# Fitting an antibody to the helices of a LysR-type protein

A helical surface that mixes charged and nonpolar side chains asks two things of a binder. Its charged groups need partners good enough to replace water, and its hydrocarbon needs a close-fitting cover. Here an antibody Fv faces that problem on an HTH LysR-type domain-containing protein from Actinomycetes. All structures and binding effects described are computed predictions, and none has been measured.

Target sequence: MTLNFAQLRAFLAVVDEGGFGAAADALGITQSAVSHAVASLERSLGHAVLSRRGRSTPTSFGQELLVHARAAVTASAAITDLAERRPRRAARSGSPRRPSARDCCRTC

Starting antibody: VH: QVQLVQSGAEVAKPGTSVKLSCKASGYFFVLYAIQWVKQRPGQGLEWIGTIDLLDNSTGYAQKFQGKATLTADKSSKTVYMHLSSLASEDSAVYYCARSFSPRNARFPYWGQGTSVTVSS VL: DIVMTQSHLSMSTSLGDPVSITCKASQDISNNLAWYQQKPGQSPRRLIYSASSRNIGVPDRFTGSGAGTDFTFTISSVQAEDLAVYYCQQTKSIPATFGGGTKLEIK

This is the structural model for those sequences.
Amino acid sequence: MTLNFAQLRAFLAVVDEGGFGAAADALGITQSAVSHAVASLERSLGHAVLSRRGRSTPTSFGQELLVHARAAVTASAAITDLAERRPRRAARSGSPRRPSARDCCRTC
Amino acid sequence: QVQLVQSGAEVAKPGTSVKLSCKASGYFFVLYAIQWVKQRPGQGLEWIGTIDLLDNSTGYAQKFQGKATLTADKSSKTVYMHLSSLASEDSAVYYCARSFSPRNARFPYWGQGTSVTVSS
Amino acid sequence: DIVMTQSHLSMSTSLGDPVSITCKASQDISNNLAWYQQKPGQSPRRLIYSASSRNIGVPDRFTGSGAGTDFTFTISSVQAEDLAVYYCQQTKSIPATFGGGTKLEIK
Repeated sequence: MTLNFAQLRAFLAVVDEGGFGAAADALGITQSAVSHAVASLERSLGHAVLSRRGRSTPTSFGQELLVHARAAVTASAAITDLAERRPRRAARSGSPRRPSARDCCRTC
Repeated sequence: QVQLVQSGAEVAKPGTSVKLSCKASGYFFVLYAIQWVKQRPGQGLEWIGTIDLLDNSTGYAQKFQGKATLTADKSSKTVYMHLSSLASEDSAVYYCARSFSPRNARFPYWGQGTSVTVSS
Repeated sequence: DIVMTQSHLSMSTSLGDPVSITCKASQDISNNLAWYQQKPGQSPRRLIYSASSRNIGVPDRFTGSGAGTDFTFTISSVQAEDLAVYYCQQTKSIPATFGGGTKLEIK
């Protein structure tokens, strides 16, 4: 079983924003893409994480998943913080910001 | 409930600097980016830059490079904007706003704003 | 940068009347447009996102329409609390860019 960080973030966004439409707006993608990401997460985990039809209410499994999904995002940020305490190879000129791990996953 | 609470009004002399704060609550801080927007009377709303709380990376509009510096303290869930070499054109209200990611220009939540007045 | 233009700096209306505010983008932004309300001394409040979707808690009298480069924000029956400056914003790309604003006044 391979967890997809983008699918976890889609699940968190639906809960945090209070619905699939609001999550799609926040993520800058279509609502069907949010639904696909959540459905793929549910298939990978073997459990439903949200109530159906535009609800942002977690299932009992989804409530337990929230704890771990938030911890995973926090751990990812801690890994990034560790990397920042070390010299970087090179910065890109003319870019408003350096690429992030989140942006890389979204484009990949 | 999502809240962004900004620091109080600043009055500063030209050539000095100020540090503004934006404290977040009611959501999972590291999941989102904080964007900063400037509003001068008669000049409208102008994007300054962003900080990604996931990896602390920053990005700035070209006109604010060297003027604004964004940092964060994850333990206090607070983002800071340092404005250097203040001049009269820096007198404005400064807002922080939450977006999902640094390149996401969707701002559902805004702080109340901090007024900065640069007086000679 | 994508330039957003609101052709009217102000508009006068009577309570209970409809009003429409327009916004034009310098290039095709599909439906990537938001509308904000800003009252004196307050931060901007997003009312409409994705050109026509109402934010949670926004009354039905506020609607948005349009796509591509031409967008319209409509208040079907203006109420006293609707007196504000209204801004459009393209949400397609960074840097985020805003229209110059349209002030709504009561006659």

Residues are numbered sequentially along each chain, not by an antibody convention. Antibody residues are marked heavy or light.

At the start, CDR-H1 lies against target Arg9, Leu12, Arg70, Val73 and Ala77 and hydrogen-bonds to target Asp16 and Glu17. CDR-H3 reaches target Arg9, Ala13, Glu17 and the stretch from Asp25 to Leu27. CDR-H2 and heavy Lys74 meet target Thr80 and Asp81, while the light chain contacts target Asp25. Each design makes one change to the parent sequence, meaning the best so far, and is compared with it.

## Heavy R106H

Replacing heavy Arg106 in CDR-H3 with histidine is expected to hurt. The arginine packs against target Asp25, forms a salt bridge with it and hydrogen-bonds to its backbone. The histidine design has no reliable pose from which to read contacts. Shorter and mostly uncharged at neutral pH, histidine is probably a poor substitute beside a carboxylate.

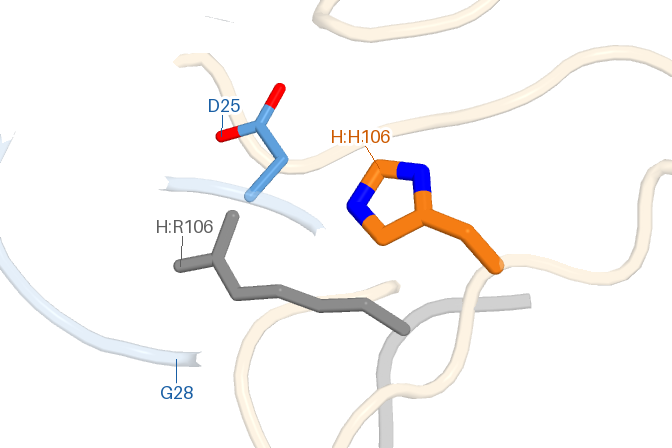
Heavy R106H near target Asp25 and Gly28, with the old side chain in gray, the new one in orange and target residues in blue. Throughout, dashed lines are the polar contacts of just the one model drawn; the text counts only contacts that most of the models share.

## Heavy R106K

With lysine at the same position, the modelled interface deteriorates. Again the prediction settles on no dependable arrangement. Since lysine keeps the positive charge, charge alone seems insufficient. Arginine's longer reach and broad guanidinium group may be what lets it engage both the side chain and the backbone of target Asp25.

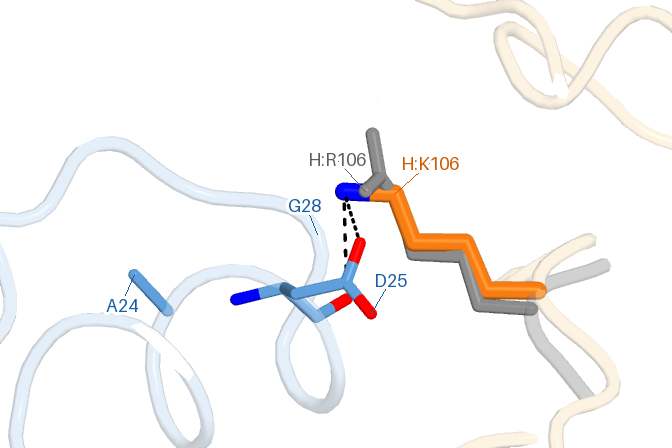
Heavy R106K with target Ala24, Asp25 and Gly28.

## Heavy S57D

Aspartate in place of heavy Ser57 leaves the modelled interface about as good as before. This CDR-H2 serine only grazes target Arg98, and the aspartate finds no lasting partner. The pose shifts, bringing heavy Leu31 and Leu54 against target Val73, without net benefit. The serine stays.

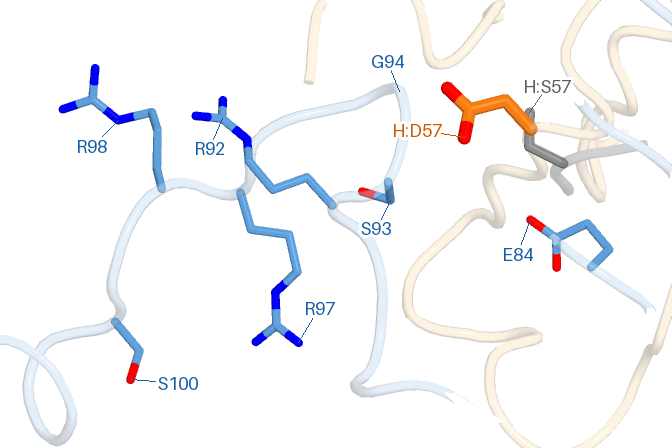
Heavy S57D with target Glu84, Arg92, Arg97, Arg98 and their neighbours.

## Heavy P108K

The modelled interface improves greatly when heavy Pro108 in CDR-H3 becomes lysine. Neither residue holds a steady contact with the target. Elsewhere, heavy Tyr32 gains packing against target Asp16, and heavy Arg106 loses its packing against target Asp25.

These contacts do not explain so large an effect. The lysine may offer longer-range attraction to nearby target Glu17, or removing proline may let the loop settle differently. Heavy P108K enters the parent sequence.

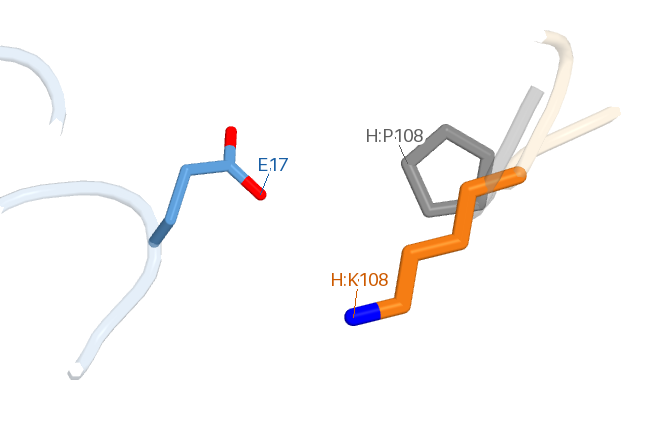
Heavy P108K with target Glu17.

## Heavy P102G

Exchanging heavy Pro102, also in CDR-H3, for glycine is expected to help. The proline has only a marginal contact with target Asp103, and the glycine has no persistent one, so direct interactions offer no explanation. Glycine permits backbone angles that proline forbids, which could ease the fit of the loop. This change is carried forward alongside heavy P108K.

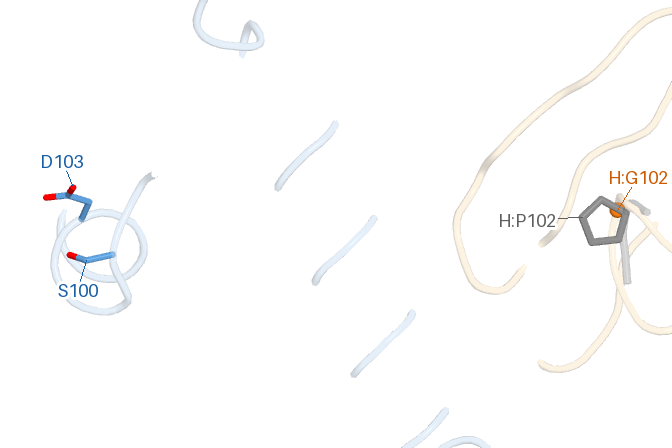
Heavy P102G with target Ser100 and Asp103.

## Heavy F100Y

Turning heavy Phe100 into tyrosine is expected to hurt. The CDR-H3 phenylalanine packs against target Arg9, Ala13, Ala26 and Leu27. Tyrosine adds hydrogen bonding to target Arg9, including its backbone, but gives up Ala13, and heavy Tyr32 loses its hydrogen bond to target Asp16. Accommodating a hydroxyl in this largely nonpolar patch may cost more than the new bonding returns.

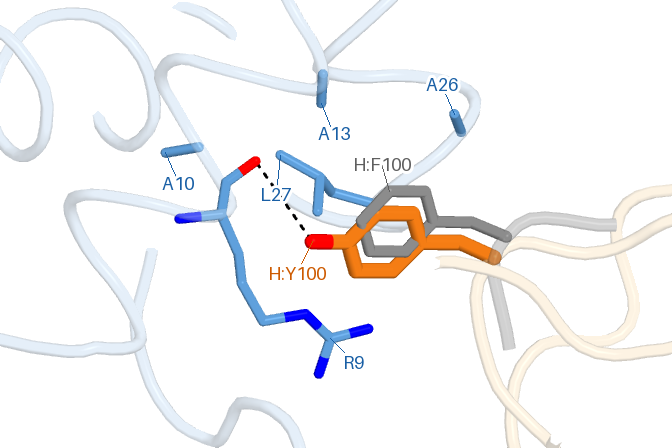
Heavy F100Y with target Arg9, Ala10, Ala13, Ala26 and Leu27.

## Heavy Y27K

Lysine at heavy position 27 in CDR-H1 is expected to make little difference. The original tyrosine just brushes target Asp16, and the lysine makes no stable contact. Although the antibody adopts a different pose, the added charge brings no evident advantage, and the parent sequence keeps tyrosine.

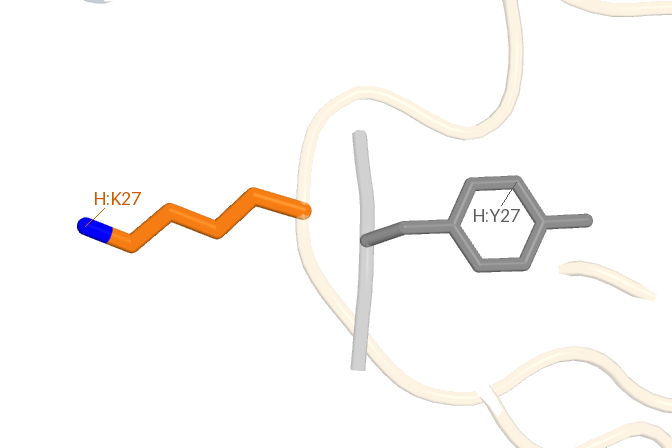
Heavy Y27K, with the old binder laid onto the new pose and no target residue close enough to draw.

## Heavy Y32F

When heavy Tyr32 in CDR-H1 becomes phenylalanine, the modelled interface deteriorates sharply. Tyrosine hydrogen-bonds to target Asp16 and Glu17 and packs against Asp16, whereas phenylalanine hardly reaches either. Heavy Leu54 also loses its packing against target Phe5. Because the two side chains differ only by a hydroxyl, that group appears essential for engaging the acidic pair.

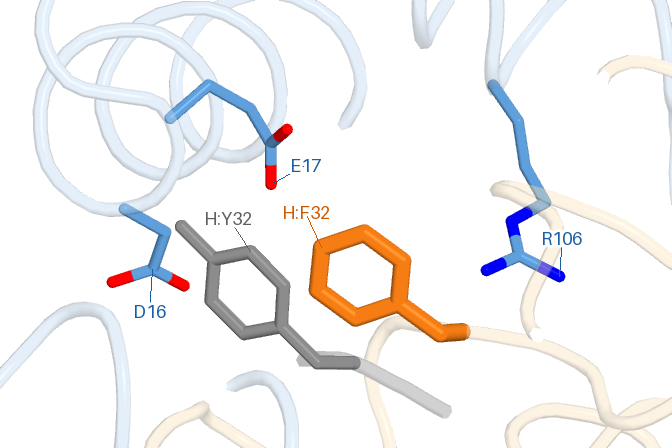
Heavy Y32F with target Asp16, Glu17 and Arg106.

## Heavy F28L

Leucine instead of heavy Phe28 in CDR-H1 is expected to hurt. Both pack against target Arg70 and Val73, but the surroundings rearrange. Heavy Val30 and Leu31 gain packing on target Val73, and heavy Arg106 gains a hydrogen bond to the backbone of target Asp25. Meanwhile heavy Tyr32 loses its bond to target Glu17, and heavy Asn56 leaves target Thr80. The broad ring may position the loop better than leucine can.

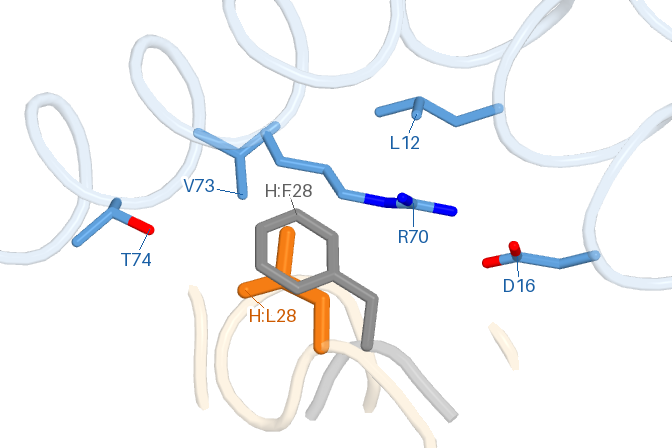
Heavy F28L with target Leu12, Asp16, Arg70, Val73 and Thr74.

## Heavy F100H

The modelled interface deteriorates with histidine in place of heavy Phe100. The smaller ring keeps target Ala26 and Leu27 but no longer packs against Arg9 or Ala13. As with tyrosine, the hydrogen bond from heavy Tyr32 to target Asp16 disappears. Aromatic character alone seems inadequate when the ring carries polar atoms.

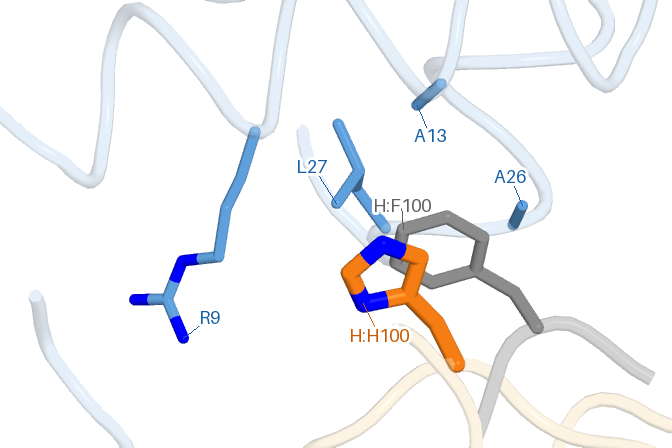
Heavy F100H with target Arg9, Ala13, Ala26 and Leu27.

## Light Y49R

Changing the framework residue light Tyr49 to arginine is expected to hurt. Like tyrosine, arginine packs against target Asp25, but it forms no salt bridge there. The pose shifts, and heavy Arg106 gains a hydrogen bond to that aspartate's backbone. With light Arg46 and heavy Arg106 already serving this carboxylate, another positive charge may mainly add repulsion.

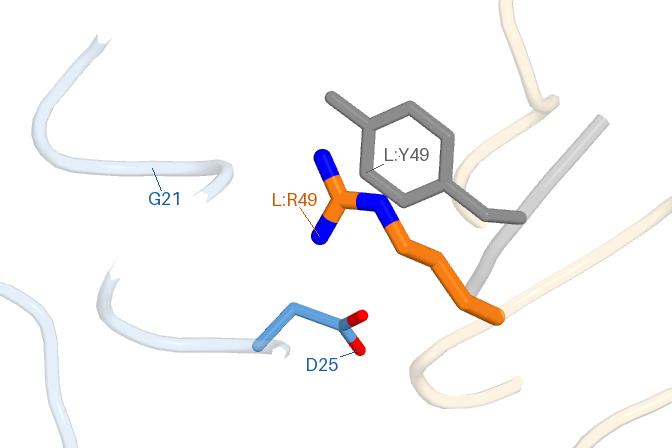
Light Y49R with target Gly21 and Asp25.

## Heavy Y32H

Histidine at heavy position 32 is expected to hurt severely. Tyrosine's hydrogen bonds to target Asp16 and Glu17 vanish along with its packing, leaving only a faint contact with Glu17. Histidine can donate hydrogen bonds but is shorter. Taken with the phenylalanine design, this suggests that the site needs a donor held at tyrosine's reach.

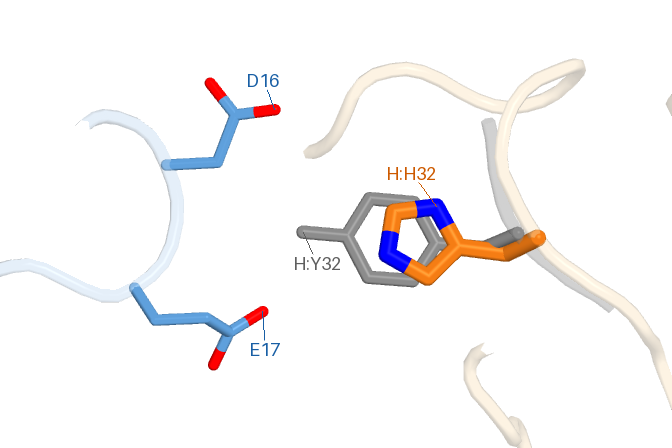
Heavy Y32H with target Asp16 and Glu17.

## Light Y49F

The modelled interface holds roughly steady when light Tyr49 becomes phenylalanine. The ring still packs against target Asp25. Unlike the hydroxyl of heavy Tyr32, this one makes no hydrogen bond to the target, which probably explains why it is dispensable. The change is not retained.

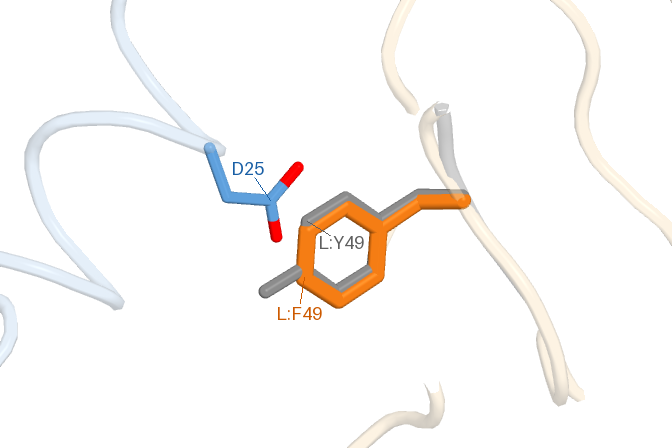
Light Y49F with target Asp25, the old binder laid onto the new pose.

## Heavy R98L

Substituting leucine for heavy Arg98 in CDR-H3 makes the modelled interface deteriorate markedly. The salt bridge to target Glu17 is lost, and leucine has no consistent contact. Heavy Tyr32 also loses its bond to Glu17, while heavy Phe28 and Lys74 lose packing on target Val73 and Asp81, respectively.

New contacts, from heavy Val30 to target Thr74 and from heavy Arg106 to target Asp25, do not compensate. The arginine probably both balances the glutamate's charge and helps align the neighbouring loop.

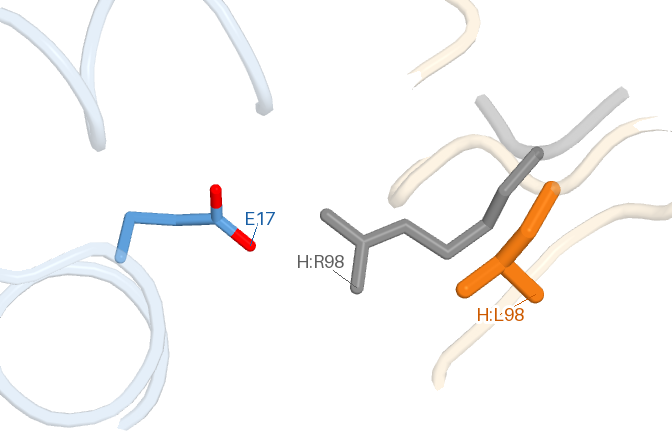
Heavy R98L with target Glu17.

## Heavy D55E

Lengthening heavy Asp55 in CDR-H2 to glutamate is expected neither to help nor to hurt appreciably. Either acid only skims target Thr80 and Glu84. In a shifted pose, heavy Leu54 gains packing on target Val73 and Ala77 and a backbone hydrogen bond to Thr80. However, heavy Val30 leaves target Ala77, and heavy Asn56 loses its contacts with target Asp81 and Glu84. The gains and losses seem to cancel, and aspartate remains.

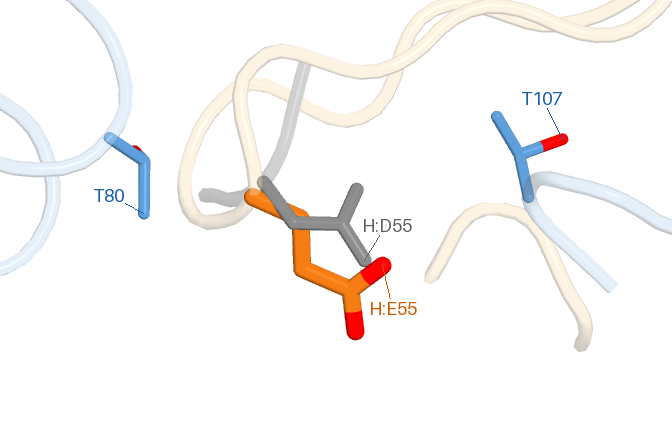
Heavy D55E with target Thr80 and Thr107.

## Light Y49I

With isoleucine replacing light Tyr49, the modelled interface is about equally favorable. Packing against target Asp25 dwindles to a slight touch, the pose shifts, and heavy Arg106 gains a hydrogen bond to the aspartate's backbone. Even the ring appears optional here, since both uncharged replacements are tolerated. The parent sequence is unchanged.

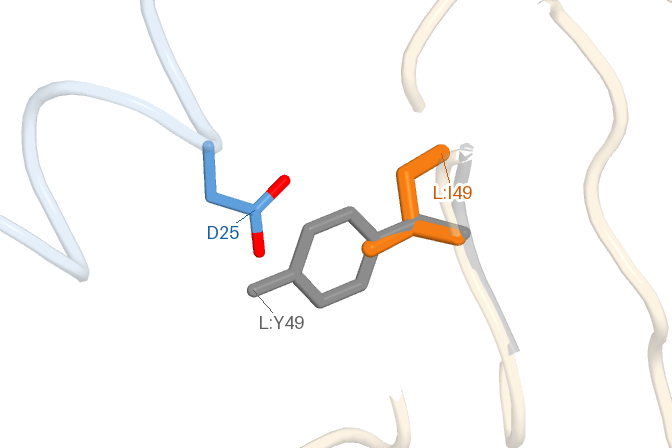
Light Y49I with target Asp25, the old binder laid onto the new pose.

## Heavy L54F

Phenylalanine in place of heavy Leu54 improves the modelled interface. This CDR-H2 leucine packs against target Phe5 and Arg9. The ring preserves both contacts and extends to target Val73. Its larger nonpolar face plausibly spans the space between the helices more completely. The change joins the parent sequence.

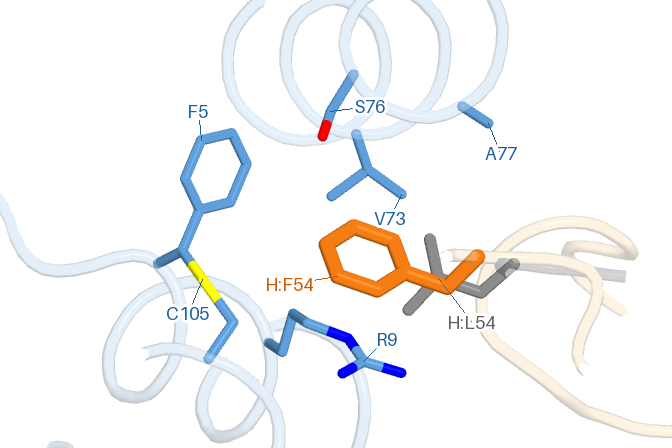
Heavy L54F with target Phe5, Arg9, Val73, Ser76, Ala77 and Cys105.

## Heavy F100L

Leucine at heavy position 100 is expected to hurt greatly. In the current parent sequence, phenylalanine packs against target Arg9 and Leu27. Leucine contacts target Ala26 and Leu27 but loses Arg9, and the backbone of heavy Phe28 loses its hydrogen bond to target Asp16. Together with tyrosine and histidine, this points to a need for a side chain that is both broad and nonpolar.

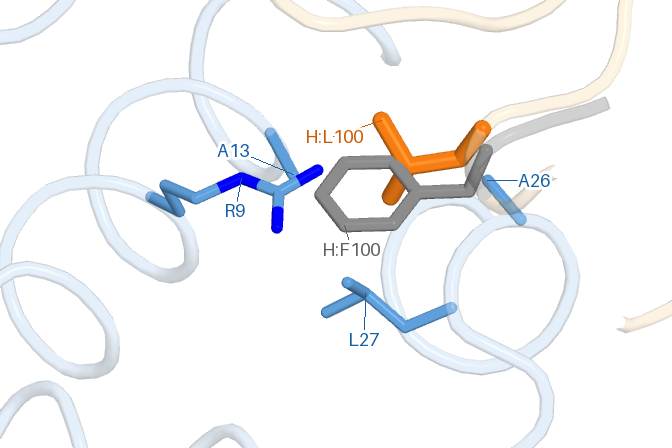
Heavy F100L with target Arg9, Ala13, Ala26 and Leu27.

## The resulting antibody

The best design combines heavy P108K, P102G and L54F. Its interface is confidently modelled and predicted to be far better than the starting one.

Final antibody: VH: QVQLVQSGAEVAKPGTSVKLSCKASGYFFVLYAIQWVKQRPGQGLEWIGTIDLFDNSTGYAQKFQGKATLTADKSSKTVYMHLSSLASEDSAVYYCARSFSGRNARFKYWGQGTSVTVSS VL: DIVMTQSHLSMSTSLGDPVSITCKASQDISNNLAWYQQKPGQSPRRLIYSASSRNIGVPDRFTGSGAGTDFTFTISSVQAEDLAVYYCQQTKSIPATFGGGTKLEIK

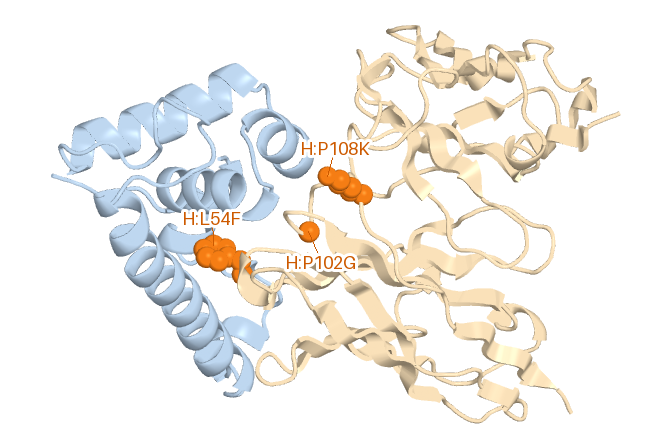
The final complex, with the target in pale blue, the binder in pale orange and side chains that differ from the start as orange spheres.

## What this target asks of a binder

The predictions favor precisely placed partners for the target's acids. Heavy Tyr32 supplies a far-reaching hydroxyl for target Asp16 and Glu17, and heavy Arg98 pairs with Glu17. Target Asp25 takes salt bridges from light Arg46 and heavy Arg106, where even lysine falls short. Heavy Asn56 and Lys74 engage target Asp81, although their importance is untested.

On the nonpolar patches, the predictions favor phenylalanine: heavy 100 against target Arg9 and Leu27, heavy 28 against target Arg70 and Val73, and heavy 54 across target Phe5, Arg9 and Val73. They also favor lysine at heavy 108 and glycine at heavy 102 over the original prolines, for reasons that direct contacts do not reveal.

The changes predicted to hurt are those that remove or shorten the partners of the acidic residues, put polar rings at heavy 100, trade phenylalanine for leucine at heavy 28 or 100, or add arginine at light 49. Heavy 27, 55 and 57 tolerate the replacements tried, as light 49 does the uncharged ones, but without predicted gain.